# Tuning an antibody against a KTSC domain protein

The binder covers a surface made largely of β-strands, with a hydrophobic patch among them and charged residues on the strands and neighbouring loops. That surface belongs to the target, a KTSC domain-containing protein from Alphaproteobacteria, and the binder is an antibody Fv. All structures and binding effects here are computed, not measured, so they may be mistaken.

Target sequence: MKRDYEITRSNWNGIEIEIRWNRNYLVYDDQTHMAHLEVLSVKPDRAPLPITETGYKSHFTHVSTVEGYDSPEAFVEAWLDHASYAPAWREAQSAKAQLSLF

Starting design: VH: EVQLVQSGAEVKKPGASVKVSCKASGYTFTDYVMHWVRQAPGQGLEWIGGIFPVFGKGKYRRKFQGRVTMTADTSTSTVYMELSSLRSEDTAVYYCTRLPNYLEKDKKDYWGQGTLVTVSS VL: DVQVTQSPSSLSASVGDRVTITCRSSQSIDPEDYESDLSWYLHKPGKAPQLLIYGIDTRASGVPDRFSGSGSGTDFTLTISSLQPEDFATYYCLQRYANFLTFGQGTKVEIK

Residues are numbered sequentially along each chain. Each variant is compared with the reference, the best design so far.

## 1. Heavy-chain D31N

What D31N does, basically, is cut predicted binding sharply. In the reference, this CDR-H1 aspartate forms a salt bridge with target K57 and a backbone hydrogen bond to target S58. Asparagine keeps the shape but drops the charge, which suggests the salt bridge matters, although the variant cannot be placed reliably on the target.

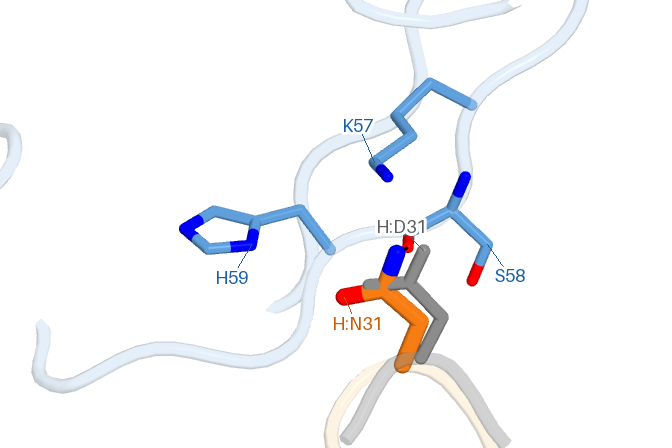
Heavy-chain D31N, with the old side chain in gray, the new one in orange, and target K57, S58 and H59 in blue. The close-ups each come from a single predicted structure, whose polar contacts are dashed; the text follows the consensus of the predictions, so the two can differ.

## 2. Heavy-chain D31S

Per the model, binding after D31S moves far below the reference. Serine hydrogen-bonds to target S58 but gives up the salt bridge with target K57. Elsewhere, heavy-chain K57 loses its hydrogen bond to target T32, and heavy-chain K105 its salt bridge with target D45. Hydrogen bonding seems a poor substitute for charge here, and D31 stays.

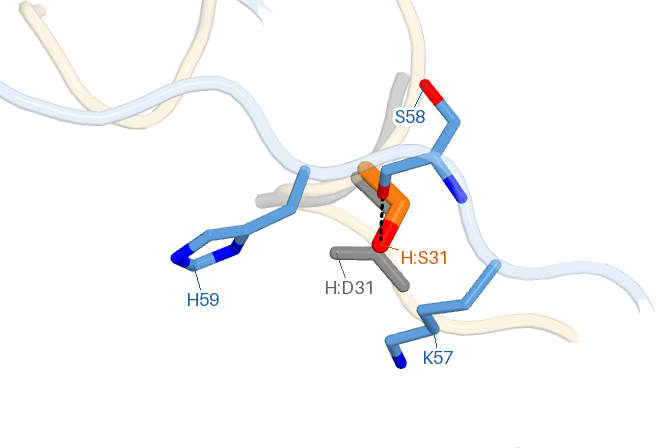
Heavy-chain D31S beside target K57, S58 and H59.

## 3. Light-chain D33N

D33N makes predicted binding little different. This CDR-L1 aspartate only grazes target M1, K2 and R3, and asparagine just brushes K2, so the charge probably contributes little. Light-chain E35 also loses contact with target Y25, at no evident net cost. The change is not kept.

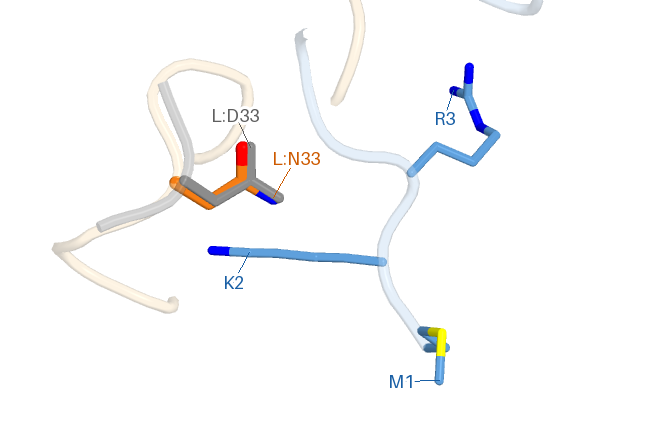
Light-chain D33N near target M1, K2 and R3.

## 4. Light-chain Y34Q

In essence, Y34Q leaves modelled binding as it was. The CDR-L1 tyrosine rests against target R20, whereas glutamine lies against target Y5 and hydrogen-bonds to R20 and E38. Such bonds may only repay the cost of taking polar groups out of water. The reference stands.

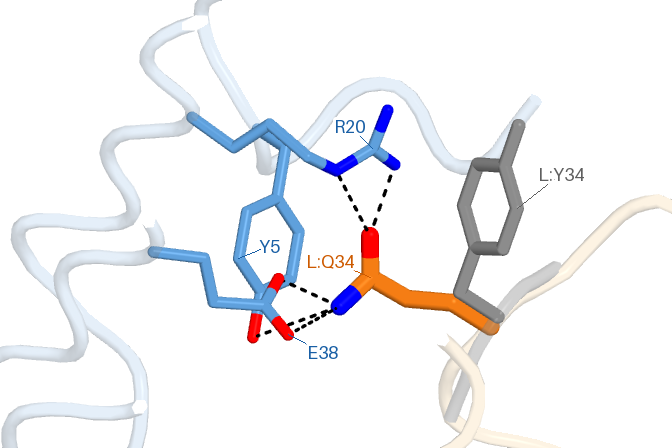
Light-chain Y34Q with target Y5, R20 and E38.

## 5. Heavy-chain F52R

Relative to the reference, computed binding after F52R drops steeply. This CDR-H2 phenylalanine sits in the hydrophobic patch formed by target Y25, L26, M34 and F60. No dependable arrangement emerges for the arginine variant, but burying a charge among those side chains is likely to be costly. F52 is retained.

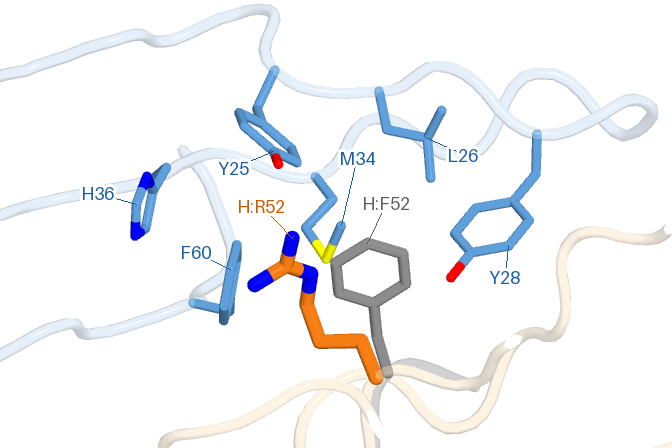
Heavy-chain F52R, laid onto the earlier design's pose, with target Y25, L26, M34 and F60 among the residues drawn.

## 6. Light-chain S36D

S36D makes predicted binding stronger. Neither serine nor aspartate holds a lasting contact with the target from this CDR-L1 position, and the only gain elsewhere brings heavy-chain K105 near the similarly charged target R46. The contacts therefore do not explain the improvement; an effect on loop shape or longer-range electrostatics is possible. S36D is carried forward in the new reference.

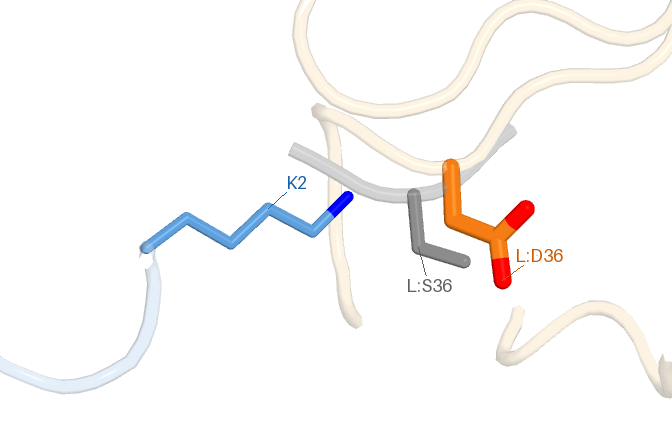
Light-chain S36D, shown with target K2.

## 7. Light-chain E35S

What E35S does is weaken predicted binding greatly. The CDR-L1 glutamate hydrogen-bonds to target Y5 and Y25 and leans against Y25, despite lying near the negative target E38. Serine keeps none of these contacts, presumably because it is too short. Any relief from repulsion appears not to compensate, so E35 stays.

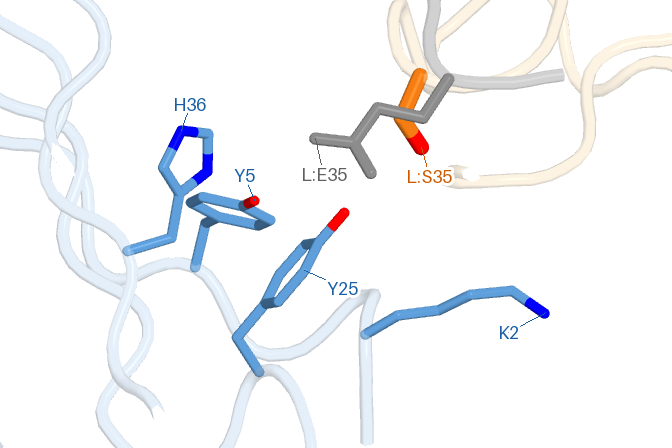
Light-chain E35S with target K2, Y5, Y25 and H36.

## 8. Heavy-chain D31N in the S36D background

Per the model, binding after D31N again moves far downward. The reference aspartate forms its salt bridge with target K57, while asparagine only skims target K57, S58 and F60. Together with the earlier asparagine and serine variants, this points to the negative charge as the useful feature. The change is discarded.

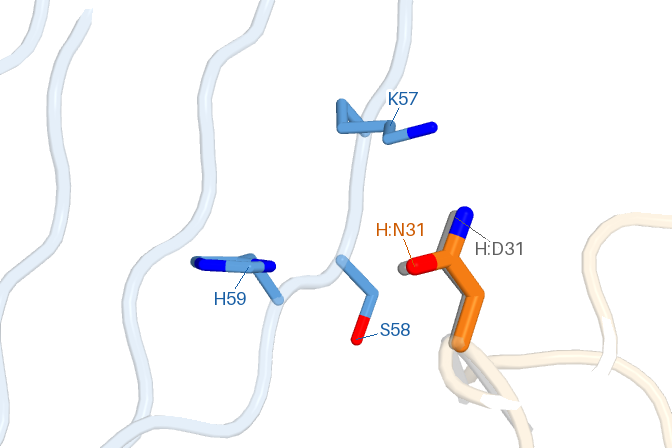
Heavy-chain D31N alongside target K57, S58 and H59.

## 9. Light-chain Y34R

Y34R makes no appreciable difference to computed binding. In the current reference, the tyrosine touches and hydrogen-bonds to target R20 and E38. Arginine loses those contacts and puts a positive charge near R20. That looks unfavorable, so the contacts do not account for the tie. Y34 remains.

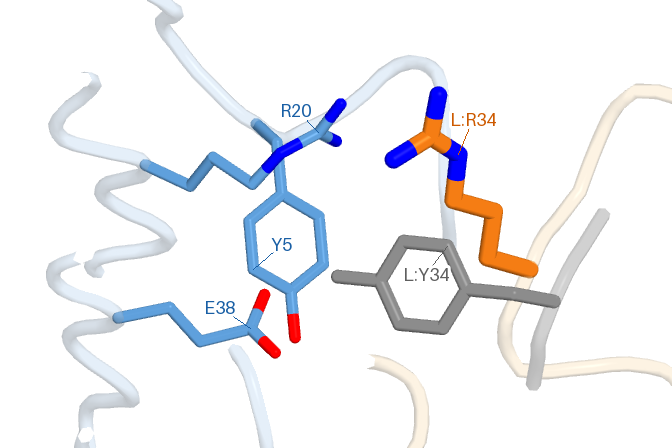
Light-chain Y34R with target Y5, R20 and E38.

## 10. Light-chain Y34N

Basically, Y34N leaves predicted binding where it was. The small asparagine scarcely reaches target R20 and lacks the tyrosine's hydrogen bonds to R20 and E38. Those bonds evidently add little net benefit, a reminder that a visible contact need not be an important one. The reference is unchanged.

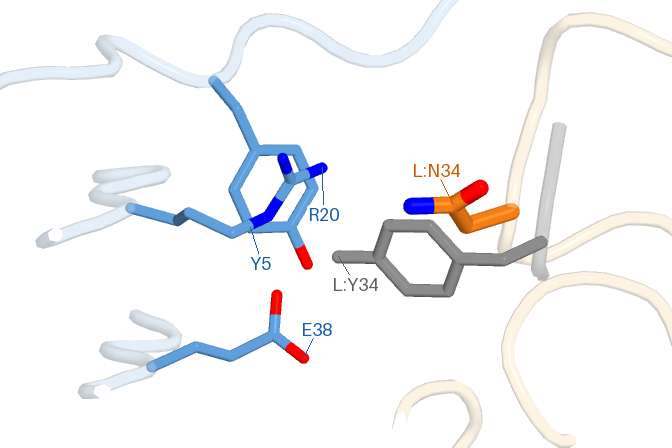
Light-chain Y34N near target Y5, R20 and E38.

## 11. Heavy-chain E104F

Modelled binding after E104F falls far below the reference. The CDR-H3 glutamate lies against target Y56. A phenylalanine might seem a natural partner for that ring, yet the variant has no trustworthy bound structure, leaving the cause open. The added bulk or the lost charge may disturb the loop. E104 is kept.

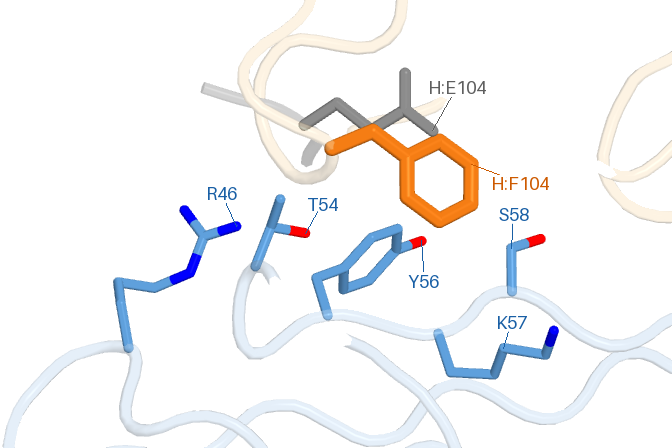
Heavy-chain E104F with target R46, T54, Y56, K57 and S58.

## 12. Heavy-chain G58M

G58M makes predicted binding much weaker. This CDR-H2 glycine only brushes target Y28, and methionine finds no stable partner. Contacts shift elsewhere: heavy-chain T28 and D31 gain some, while heavy-chain N101 leaves target S58 and light-chain Y34 loses its hydrogen bond to target E38. These shifts offer no clear explanation. Glycine may permit a backbone shape that positions its neighbours, heavy-chain K57 and K59, against target Y28. It stays.

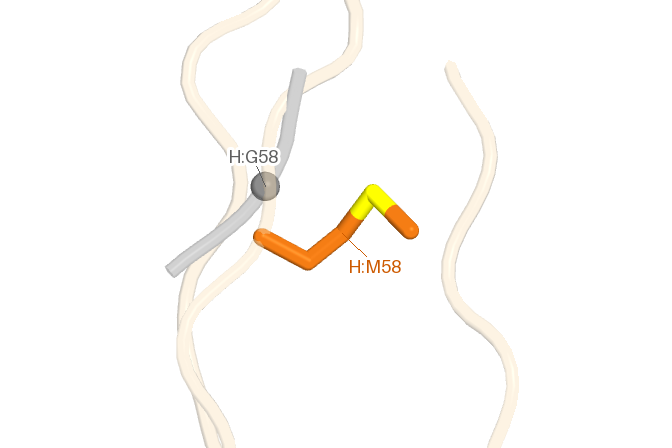
Heavy-chain G58M, with no target residue close enough to be drawn.

## 13. Heavy-chain F52M

What F52M does, in the model, is reduce binding severely. Methionine still meets target Y25, L26 and F60 but misses M34, and contacts around target S58 and E38 rearrange. Since both arginine and methionine fare badly, hydrophobicity alone seems insufficient: the patch probably needs the broad, rigid ring. The reference keeps F52.

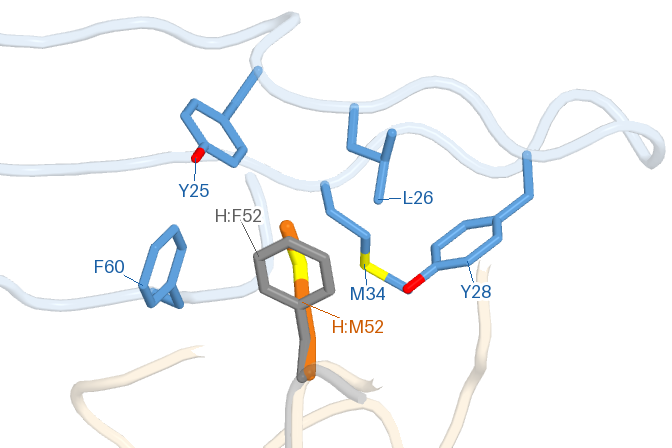
Heavy-chain F52M among target Y25, L26, Y28, M34 and F60.

## 14. Heavy-chain L103T

Against the reference, predicted binding after L103T moves steeply downward. The CDR-H3 leucine nestles against target R20 and Y56, and its backbone hydrogen-bonds to target R46. Threonine stays against R20 and hydrogen-bonds to it and to target E38, but loses Y56 and R46. The new polar bonds apparently cannot replace the larger nonpolar side chain, and L103 remains.

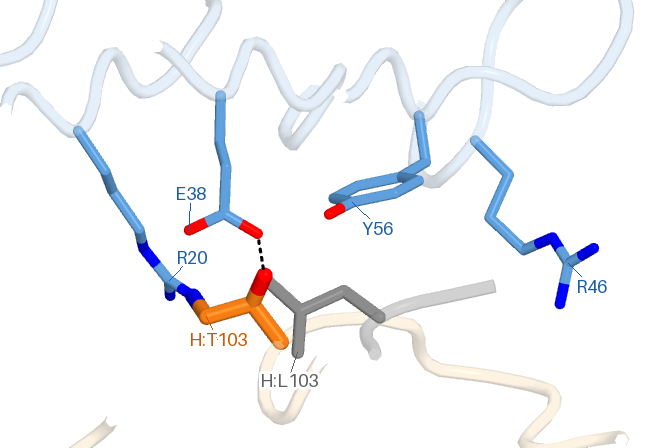
Heavy-chain L103T with target R20, E38, R46 and Y56.

## 15. Light-chain Y34E

Y34E makes computed binding neither clearly stronger nor weaker. Glutamate exchanges the tyrosine's contacts with target R20 and E38 for a salt bridge with R20. Positive, negative and neutral replacements all behave alike here, suggesting a permissive position. The change is not adopted.

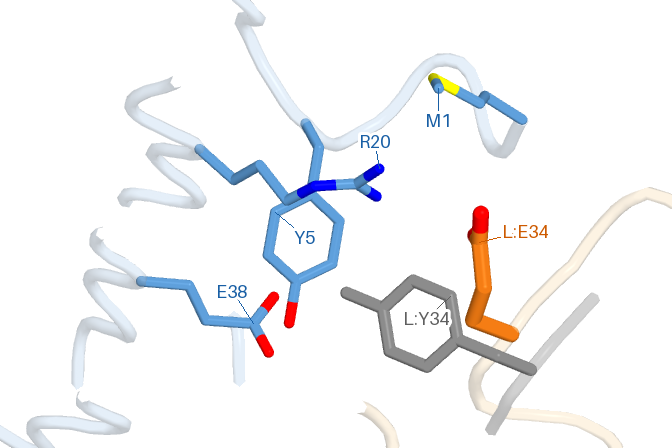
Light-chain Y34E with target M1, Y5, R20 and E38.

## 16. Light-chain N99P

What N99P does, basically, is boost predicted binding. The CDR-L3 asparagine hydrogen-bonds to target Y25, whereas proline presses against target L26. Heavy-chain K59 gains a hydrogen bond to the backbone of target V27, and heavy-chain D31 and F55 settle against target S58 and H33, respectively, though light-chain E35 loses its bond to Y25. Proline plausibly helps by extending nonpolar contact and stiffening the loop. This variant becomes the reference.

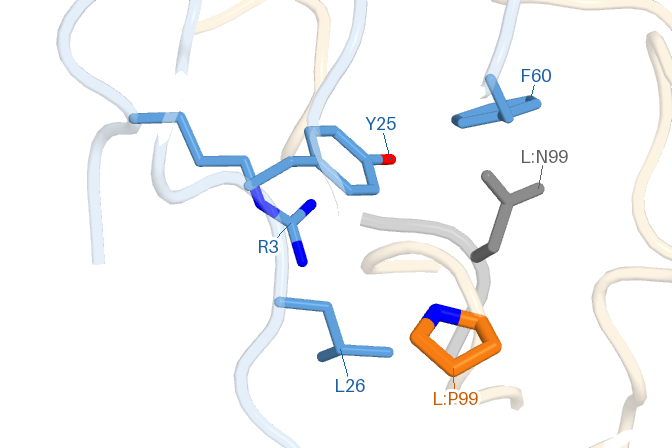
Light-chain N99P with target R3, Y25, L26 and F60.

## The final design and what the target favors

The best design overall carries light-chain S36D/N99P, and its predicted binding is far better than that of the start.

Final design: VH: EVQLVQSGAEVKKPGASVKVSCKASGYTFTDYVMHWVRQAPGQGLEWIGGIFPVFGKGKYRRKFQGRVTMTADTSTSTVYMELSSLRSEDTAVYYCTRLPNYLEKDKKDYWGQGTLVTVSS VL: DVQVTQSPSSLSASVGDRVTITCRSSQSIDPEDYEDDLSWYLHKPGKAPQLLIYGIDTRASGVPDRFSGSGSGTDFTLTISSLQPEDFATYYCLQRYAPFLTFGQGTKVEIK

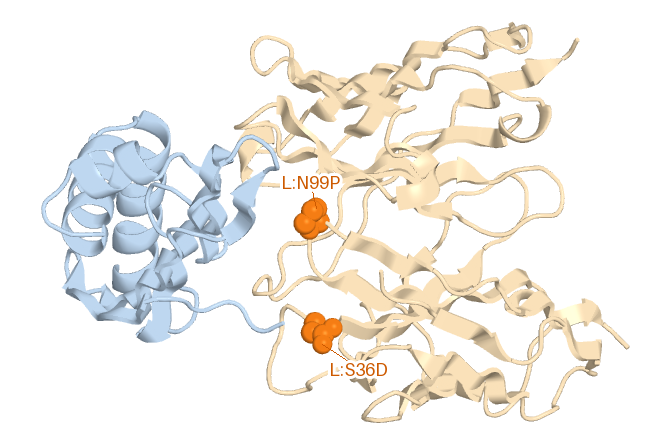
The final complex, with the target in pale blue, the binder in pale orange, and the side chains of light-chain S36D/N99P as orange spheres.

The predictions favor an interface carried mainly by the heavy chain: an aromatic ring at F52 for the hydrophobic patch, a negative charge at D31 for target K57, and a sizeable nonpolar side chain at L103 against target R20 and Y56. They also favor keeping heavy-chain G58 and E104, although each is tested against just one bulky replacement. Heavy-chain F55, K57 and K59 contact the target too, but their importance is untested.

On the light chain, the predictions favor glutamate at 35 to reach target Y5, aspartate at 36 for reasons the contacts leave unclear, and proline at 99 against target L26. Position 34 accepts varied polar side chains and position 33 accepts asparagine, without gain. The changes to avoid, on these predictions, are neutralizing heavy-chain D31, removing the ring of heavy-chain F52, adding bulk at heavy-chain G58 or E104, and swapping heavy-chain L103 or light-chain E35 for a small polar residue.